# Nanobody substitutions against a Chitinophaga TIGR02453 family protein

The target is a TIGR02453 family protein from Chitinophaga: MEIISLTAEEQALVVNADWLYLKNNVLQKVMALMGQLQRALETHPGTKIFPFPEHTLQAGGKISRGERYKELPYIILDYPRFFSRHNIFAFRTMFWWGHYFVATLHLAGAEKEKYSDAITSAWQQLAEHQFQVYLQEDPWHHDLENGNYKLISAIPVLEFKQLIARRSFIKLAKPYSFEEWGKIVPEVVRDYALLLQVLVNTD

The starting nanobody, numbered sequentially rather than by an antibody scheme: QVQLQESGGGLVQPGGSLRLSCAASGSTFSDYNMGWYRQPPGKQREWVATISDDGYESYADSVKGRFAISRDNAKNTVYLQMNDLKPEDTAVYYCNAEDLDGNSWGQGTQVTVSS

Backbone model:
Amino acid sequence: MEIISLTAEEQALVVNADWLYLKNNVLQKVMALMGQLQRALETHPGTKIFPFPEHTLQAGGKISRGERYKELPYIILDYPRFFSRHNIFAFRTMFWWGHYFVATLHLAGAEKEKYSDAITSAWQQLAEHQFQVYLQEDPWHHDLENGNYKLISAIPVLEFKQLIARRSFIKLAKPYSFEEWGKIVPEVVRDYALLLQVLVNTD
Amino acid sequence: QVQLQESGGGLVQPGGSLRLSCAASGSTFSDYNMGWYRQPPGKQREWVATISDDGYESYADSVKGRFAISRDNAKNTVYLQMNDLKPEDTAVYYCNAEDLDGNSWGQGTQVTVSS
């Protein structure tokens, strides 16, 4: 019979209920923060003006949560969000326990084709604002780890243009440190507005 | 937990077609991103295609235009239609169900493309 035992560190953890109460309180605060963020995105003047795909804003936001994204808790807000069989226009904000918040603009299919030139032309602006671009062939990694993303400032403009041209989707992301907790909502909103400006600027 | 069972593999000549199925049981199928991966002989498992819970389809470059993924949420089944098969498509094909909390895998079905 195999004996399943705990390490001393695990034993100390399993008897510590206070940590779990604090974890639950933190997660409730993150849920509230995502609600505040959704309201701020919904009411932003840029949201009213931007030509989103039909029905995007009527669908509202979606908050998802779980305990084990790469073994760690997460909470995600998707707003605005448009998904179809072949097209995506989505803005995702993810809280990932132990790491950061990250906001991601995801464009695929017709939406990616529609905005590719605008994004390519904005290389310098995106680089100056510390945006990262997604590198993997599989579009479904959500974190900035393991080479999934690279700072646009570290990519020569010709390579950036080739990356955008070669892929059927674009993901642009920016992390927000827990050290700046009180600034996360306004900074995500500011970067969201910047991205919308990038997309509408064709020159 | 979801249990996945692939079927539809077999031997086919180059240029032929095959349709893989993956039946899911034990959970709410419609909440998962469903996907297909493959492991060619002597190589690492590689991504083939994914269909999200919202219905968005994505494909590896090596199979675009030849393979089509689809899902039937009423039957808890995901499909991979493979057309214009090539010898390099020879592999064990695995069904995958993913949400952000983790992955479930099927046992695999062999696809062999040879003349």
């Amino acid at each position: 019979m195999e004996i399943i035992s705990l390490t001393a560190e695990e034993q100390a953890l399993v008897v510590n209920a206070d940590w779990l109460y604090l974890k639950n309180n933190v997660l409730q605060k993150v849920m509230a923060l995502m609600g505040q963020l959704q309201r701020a995105l919904e009411t932003h003047p840029g949201t009213k003006i931007f030509p989103f795909p039909e029905h995007t804003l009527q669908a509202g936001g979606k908050i998802s949560r779980g305990e084990r994204y790469k073994e760690l808790p997460y909470i995600i807000l998707d707003y605005p969000r448009f998904f179809s069989r072949h097209n995506i226009f989505a803005f995702r904000t993810m809280f990932w326990w132990g790491h950061y918040f990250v906001a991601t603009l995801h464009l695929a299919g017709a939406e990616k084709e529609k905005y590719s030139d605008a994004i390519t032309s904005a290389w310098q602006q995106l680089a100056e604002h510390q945006f990262q671009v997604y590198l993997q062939e599989d579009p479904w990694h959500h974190d900035l780890e393991n080479g999934n993303y690279k700072l646009i400032s570290a990519i020569p403009v010709l390579e950036f243009k080739q990356l955008i041209a070669r892929r059927s989707f674009i993901k642009l992301a920016k992390p927000y440190s827990f050290e700046e907790w009180g600034k996360i909502v306004p900074e995500v909103v500011r970067d969201y507005a910047l991205l919308l400006q990038v997309l509408v600027n064709t020159d | 937990q979801v249990q996945l069972q692939e079927s539809g593999g077999g031997l086919v000549q180059p240029g032929g077609s095959l349709r893989l199925s993956c039946a899911a049981s034990g959970s709410t199928f419609s909440d998962y991103n469903m996907g297909w991966y493959r492991q060619p002989p002597g190589k690492q498992r590689e991504w083939v295609a994914t269909i999200s819970d919202d219905g968005y389809e994505s494909y590896a470059d090596s199979v675009k235009g030849r393979f089509a993924i689809s899902r039937d949420n009423a039957k808890n089944t995901v499909y991979l239609q493979m057309n214009d098969l090539k010898p390099e498509d020879t592999a064990v094909y695995y069904c995958n169900a993913e949400d952000l909390d983790g992955n479930s895998w099927g046992q695999g079905t062999q696809v062999t493309v040879s003349s």

All structures and binding outcomes here are computed, not measured.

## Ser52 to Arg, Tyr56 to Val and Gly102 to Asp

In the binder's CDR2, Ser52 rests on the target's Trp140, and Tyr56 covers His86, Asn87, Ile88, Ala108 and Trp140. In CDR3, Gly102 grazes the target's Arg68. Is predicted binding diminished when they become Arg, Val and Asp?

No, it is enhanced, and this mutant becomes the current lead. Arg52 and Val56 both meet the target's Phe83 and Trp140, and Val56 keeps Ile88, although Arg52 lies near the target's like-charged Arg92. Asp102 still only grazes Arg68. The binder's Tyr37 and Lys64 gain hydrogen bonds, while its Asp53 and Asp54 lose salt bridges. Packing around Phe83 may help, but no single substitution can be credited.

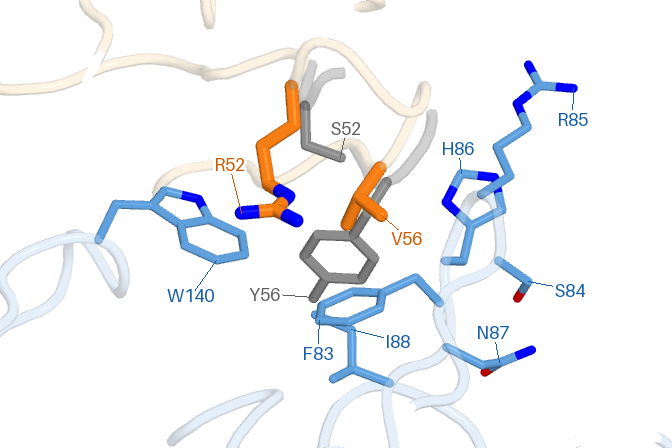
Tyr56 to Val and Ser52 to Arg near the target's Phe83, Ile88 and Trp140, with old side chains gray, new ones orange and target residues blue. These views use one predicted model apiece and draw its polar contacts as dashes; only those that persist from model to model count as bonds in the text.

## Glu57 to Asp

The binder's Glu57 forms a salt bridge and a backbone hydrogen bond with the target's Arg85, and touches His86. Gain, loss or no change from Asp?

A large predicted loss, with no reliable bound structure. Asp keeps the charge but is one carbon shorter, so reach may matter.

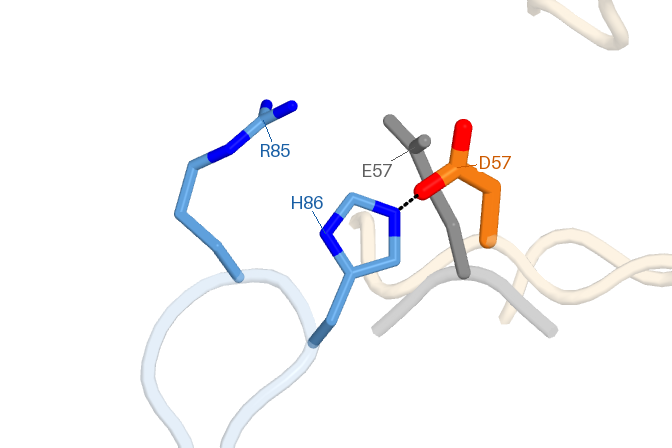
Glu57 to Asp beside the target's Arg85 and His86.

## Ser58 to His

The binder's Ser58 lies against the target's Pro139 and hydrogen-bonds to Trp140. Does His leave it binding better or worse than the current lead?

Much worse, by prediction. The mutant cannot be placed with confidence, perhaps because a ring does not fit where the small hydroxyl does.

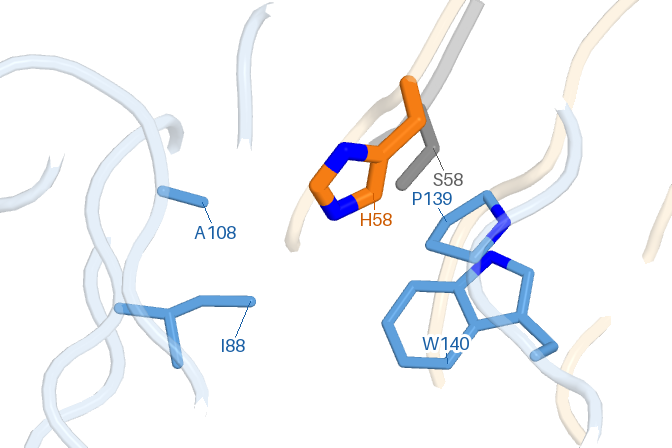
Ser58 to His near the target's Pro139 and Trp140.

## Gly55 to Gln

Gly55, in CDR2, only brushes the target's Arg85. Is binding expected to diminish with Gln there?

No, it is predicted to improve, making this the current lead. Gln55 also just brushes Arg85, so the contacts do not explain the gain.

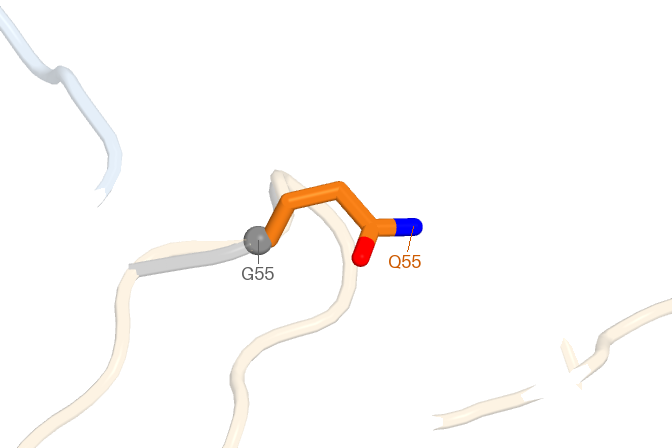
Gly55 to Gln, with no target residue close enough to be drawn.

## Arg52 to Pro

The binder's Arg52 now leans on the target's Trp140, close to Arg92. Is Pro a gain, a loss or no change?

A heavy predicted loss, leaving no trustworthy binding mode. Proline restricts the backbone and lacks an amide hydrogen, which may distort CDR2.

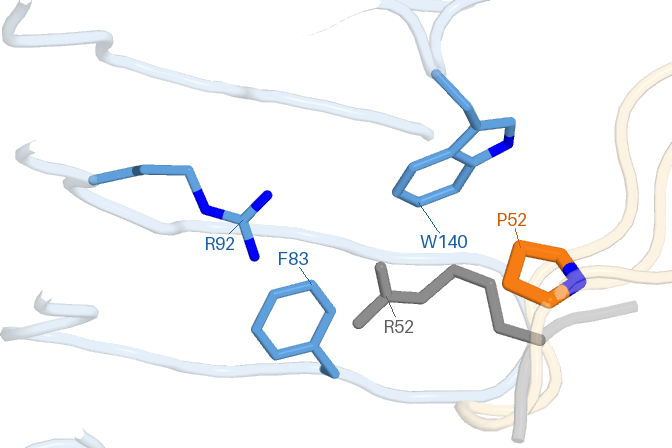
Arg52 to Pro near the target's Phe83, Arg92 and Trp140.

## Arg52 to Ser, Val56 to Tyr and Asn103 to Ser

The binder's Arg52 touches the target's Trp140, Val56 touches Phe83, Ile88 and Trp140, and Asn103 has no steady partner. Is binding better or worse with the original Ser52 and Tyr56 restored and Ser at 103?

Worse, in the model. Ser52 and Tyr56 resume their starting contacts and Ser103 stays free. The binder's Asp102 gains a salt bridge to the target's Arg68, but its Asp61 loses one to Arg167. This suggests that the Arg52 and Val56 pairing is useful, without isolating either.

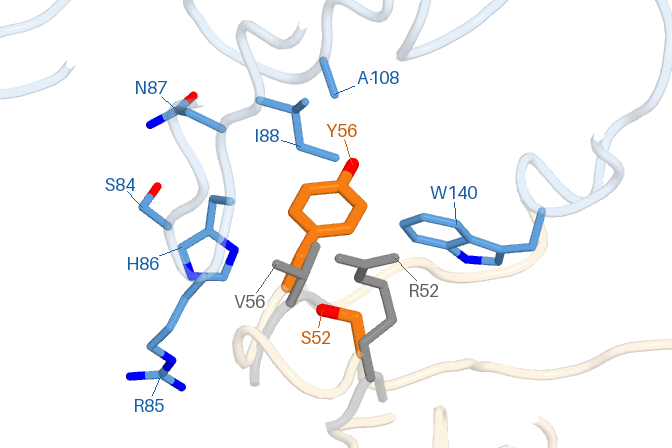
Val56 to Tyr and Arg52 to Ser near the target's His86, Ile88 and Trp140.

## Asp101 to Phe

Asp101, in CDR3, sits against the target's Gly66 and Arg68, hydrogen-bonding to Tyr74 and the backbone of Glu67 and Arg68. Does Phe diminish predicted binding?

Yes, greatly, and no convincing complex emerges. A phenyl ring cannot replace the carboxylate's hydrogen bonds, which probably anchor this loop.

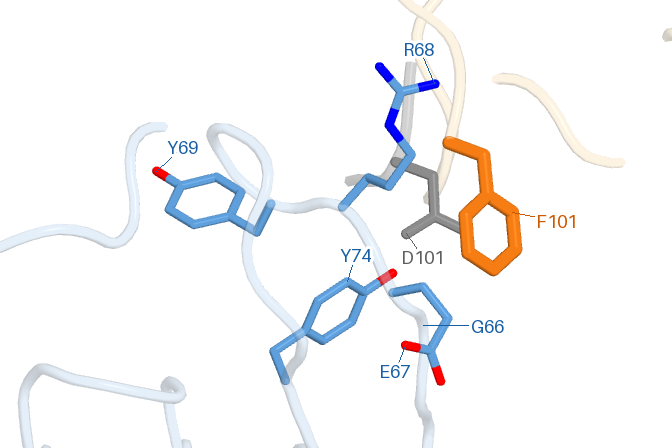
Asp101 to Phe, laid onto the earlier design's pose, near the target's Glu67, Arg68 and Tyr74.

## Arg52 to Met, Leu100 to His and Asp101 to Gln

The binder's Arg52 contacts the target's Trp140, Leu100 nestles against Tyr69, Tyr74 and His142, and Asp101 holds the Glu67–Arg68 backbone. Gain, loss or no change from Met, His and Gln, respectively?

A large computed loss, without a dependable structure. Disturbing both CDR3 contacts is a plausible cause, though the three effects cannot be separated.

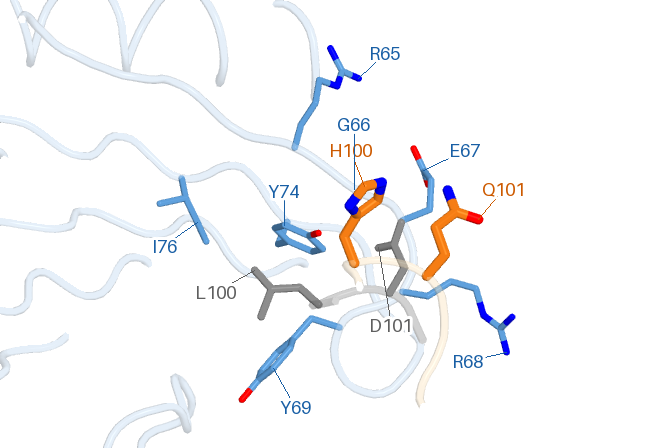
Leu100 to His and Asp101 to Gln, laid onto the earlier design's pose, near the target's Arg68, Tyr69 and Tyr74.

## Glu98 to Trp

Glu98, in CDR3, has no lasting contact with the target. Does Trp leave the binder better or worse off?

Better, by prediction, and this mutant takes over as the current lead. Trp98 packs against the target's Trp140, the binder's Arg52 regains Phe83, and its Asp102 forms a salt bridge with Arg68. The broad indole ring probably helps bury Trp140.

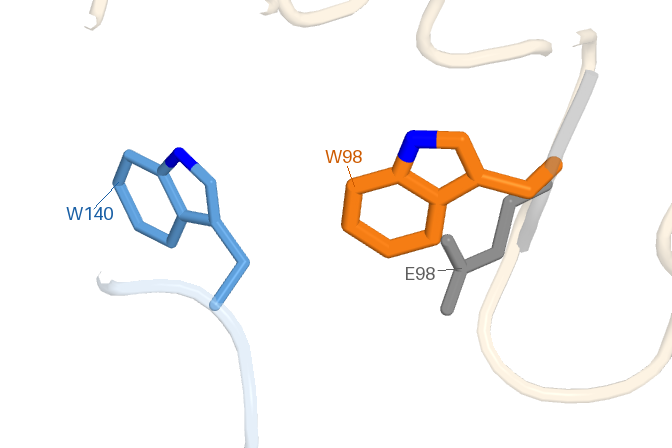
Glu98 to Trp beside the target's Trp140.

## Asp101 to Gly

The binder's Asp101 still hydrogen-bonds to the target's Glu67, Arg68 and Tyr74. Is modelled binding diminished with Gly?

Yes, sharply. Gly101 merely skims Arg68 and Tyr69, and the hydrogen bonds vanish. Since both bulky Phe and tiny Gly do badly, the missing carboxylate is the likely common cause.

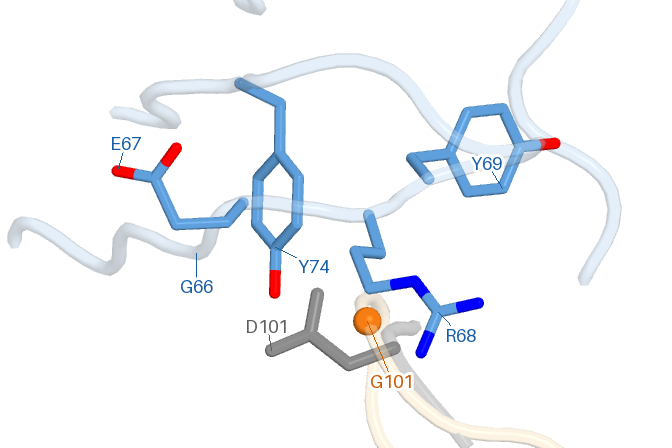
Asp101 to Gly near the target's Glu67, Arg68 and Tyr74.

## Met34 to Leu, Thr50 to Lys and Leu100 to Met

Met34, in CDR1, makes no steady target contact. The binder's Thr50 touches the target's Trp140, and Leu100 touches Tyr69, Tyr74 and His142. Are Leu34, Lys50 and Met100 together a gain, a loss or no change?

A predicted loss. Leu34 stays out of contact, Lys50 adds a salt bridge to the target's Asp138, and Met100 additionally reaches Ile76. These added contacts do not account for the decline, and no one substitution can be blamed.

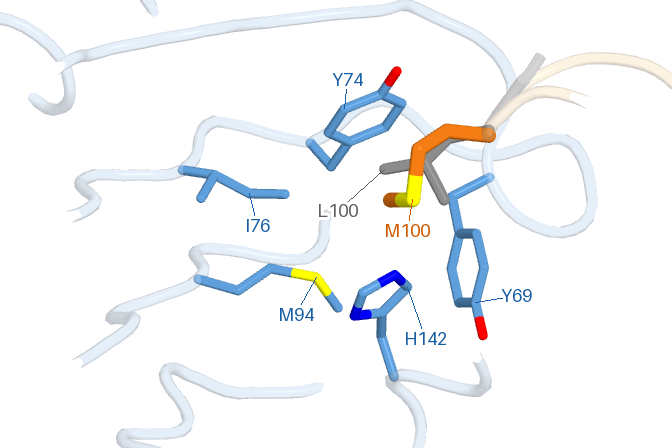
Leu100 to Met near the target's Tyr69, Tyr74, Ile76 and His142.

## Trp98 to Arg

The binder's Trp98 lies against the target's Trp140. Is Arg better or worse there?

Far worse, the model predicts. Arg98 finds no stable partner, and a new backbone hydrogen bond from the binder's Leu100 to the target's Tyr69 does not compensate. Neither Glu nor Arg engages Trp140, suggesting that aromatic surface matters here.

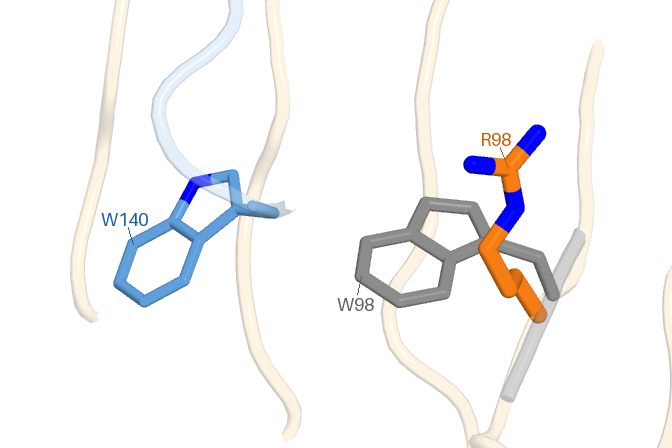
Trp98 to Arg beside the target's Trp140.

## Arg52 to Glu

The binder's Arg52 spans the target's Phe83 and Trp140, near the positive Arg92. Does Glu diminish predicted binding?

Yes, severely, and no credible complex results. Complementing Arg92's charge is apparently not enough. Arginine may pack better against the two rings, while a carboxylate would be costly to bury between them.

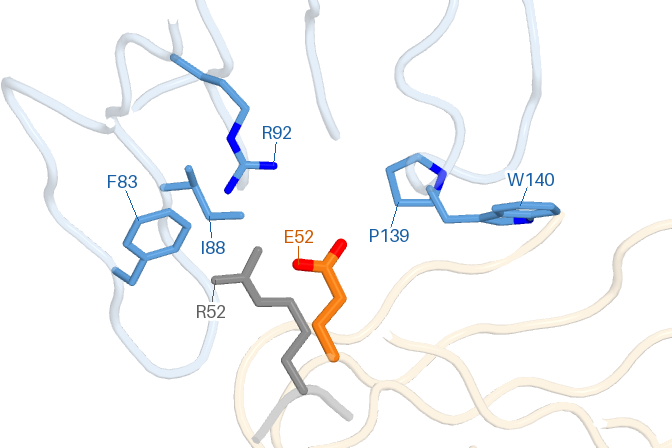
Arg52 to Glu near the target's Phe83, Arg92 and Trp140.

## Leu100 to Trp

The binder's Leu100 fits against the target's Tyr69, Tyr74 and His142. Gain, loss or no change from Trp?

A large predicted loss. Trp100 keeps those partners, adds Ile76 and Met94, and makes a backbone hydrogen bond to Tyr69. However, the binder's Asp101 loses its hydrogen bond to Tyr74, so the larger ring may displace its neighbor.

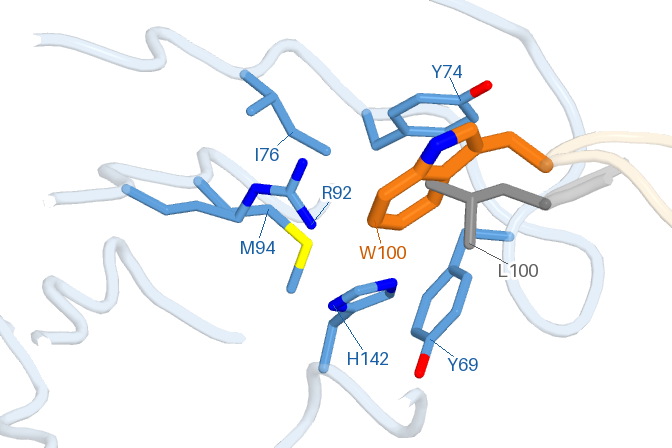
Leu100 to Trp among the target's Tyr69, Tyr74, Ile76, Met94 and His142.

## Leu100 to Ile

With the binder's Leu100 against the same Tyr69, Tyr74 and His142 of the target, is its isomer Ile better or worse?

Much worse, as computed. Ile100 touches the same residues, but the binder's Arg52 loses Phe83 and its Asp61 stops packing against Glu137. Local contacts do not explain the drop, though branching nearer the backbone might shift the fit.

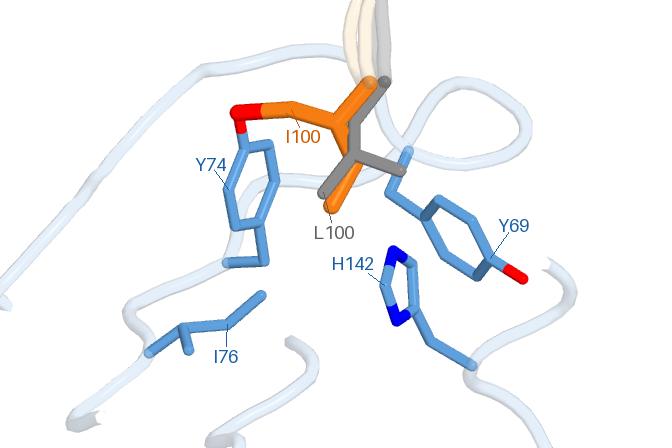
Leu100 to Ile near the target's Tyr69, Tyr74 and His142.

## Asp54 to Thr

Asp54, in CDR2, makes only glancing contact with the target's Phe83. Is binding expected to diminish with Thr?

Yes, the predicted decline is large. Thr54 has no steady contact, and the binder loses its contacts from Arg52 to Phe83, Asp61's packing on Glu137 and Asp102's salt bridge to Arg68. Asp54 may support the shape of CDR2.

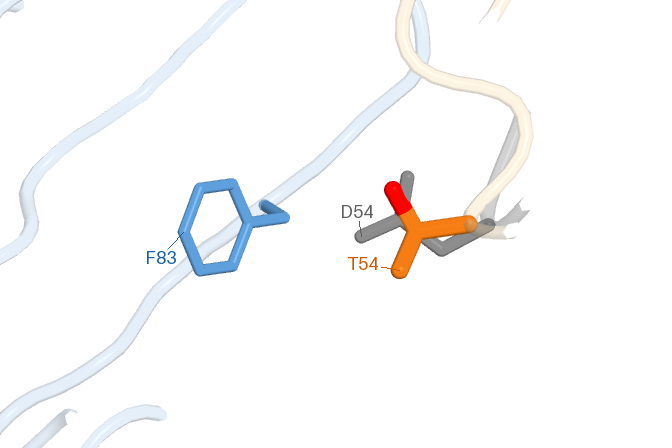
Asp54 to Thr near the target's Phe83.

## Val56 to Phe, Leu100 to Ser and Asp101 to Glu

The binder's Val56 meets the target's Phe83, Ile88 and Trp140, Leu100 meets Tyr69, Tyr74 and His142, and Asp101 bonds to Glu67, Arg68 and Tyr74. Gain, loss or no change from Phe, Ser and Glu, respectively?

A steep predicted loss, with no reliable placement. Ser gives up hydrophobic surface, Glu moves the carboxylate outward and Phe adds bulk. Any of these could contribute.

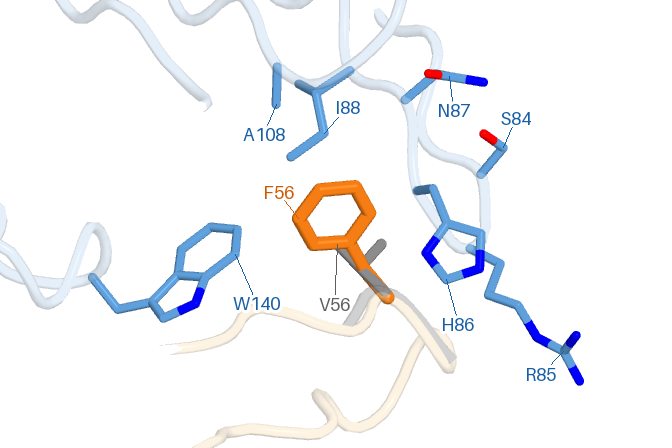
Val56 to Phe, laid onto the earlier design's pose, near the target's His86, Ile88 and Trp140.

## Glu57 to Asp, with Gln55 and Trp98 present

The binder's Glu57 still packs against the target's Arg85, with a salt bridge and a backbone hydrogen bond. Is Asp better or worse in this background?

Far worse again, by prediction. This time a complex is modelled, in which Asp57 keeps both bonds and adds a hydrogen bond to the target's His86, but no longer packs against Arg85. Glutamate's extra carbon seems to matter beyond the charge.

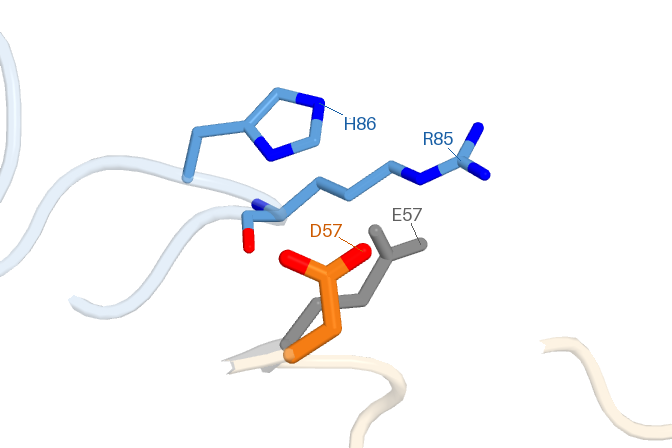
Glu57 to Asp beside the target's Arg85 and His86.

## The resulting design

The best design overall carries Ser52 to Arg, Gly55 to Gln, Tyr56 to Val, Glu98 to Trp and Gly102 to Asp. It is predicted to bind far better than the starting nanobody, with moderate confidence in the modelled interface.

Its sequence is: QVQLQESGGGLVQPGGSLRLSCAASGSTFSDYNMGWYRQPPGKQREWVATIRDDQVESYADSVKGRFAISRDNAKNTVYLQMNDLKPEDTAVYYCNAWDLDDNSWGQGTQVTVSS

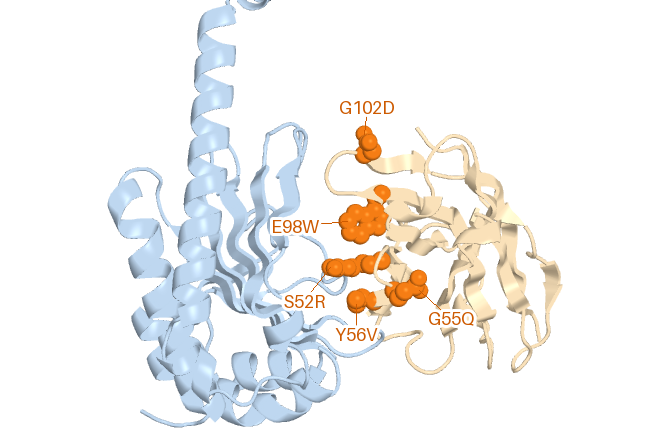
The final complex, with the target pale blue, the binder pale orange and side chains that differ from the start as orange spheres.

## What does this target want from a binder?

The predictions favor surrounding the target's Trp140 with the binder's Thr50, Arg52, Val56, a small hydrogen-bonding Ser58 and an aromatic Trp98. Arg52 and Val56, supported as a pair, also cover Phe83. Alongside, the binder's framework Trp47 rests on the target's Glu137 to Pro139, and its Asp61 pairs with Arg167.

At the target's Arg85, they favor the longer acid, Glu57. In CDR3, they favor Leu100 against the target's Tyr69, Tyr74 and His142, and the carboxylate of Asp101 beside the Glu67–Arg68 backbone. Asp102 adds a salt bridge to Arg68, though it is never tested alone. The binder's Asp54 and Gln55 are favored despite little direct contact.

The predictions disfavor Pro or Glu at binder position 52, His at 58, Arg at 98, Trp at 100, and Phe or Gly at 101. Even the conservative Glu57 to Asp and Leu100 to Ile carry large predicted costs, and extra contacts alone do not guarantee a better fit.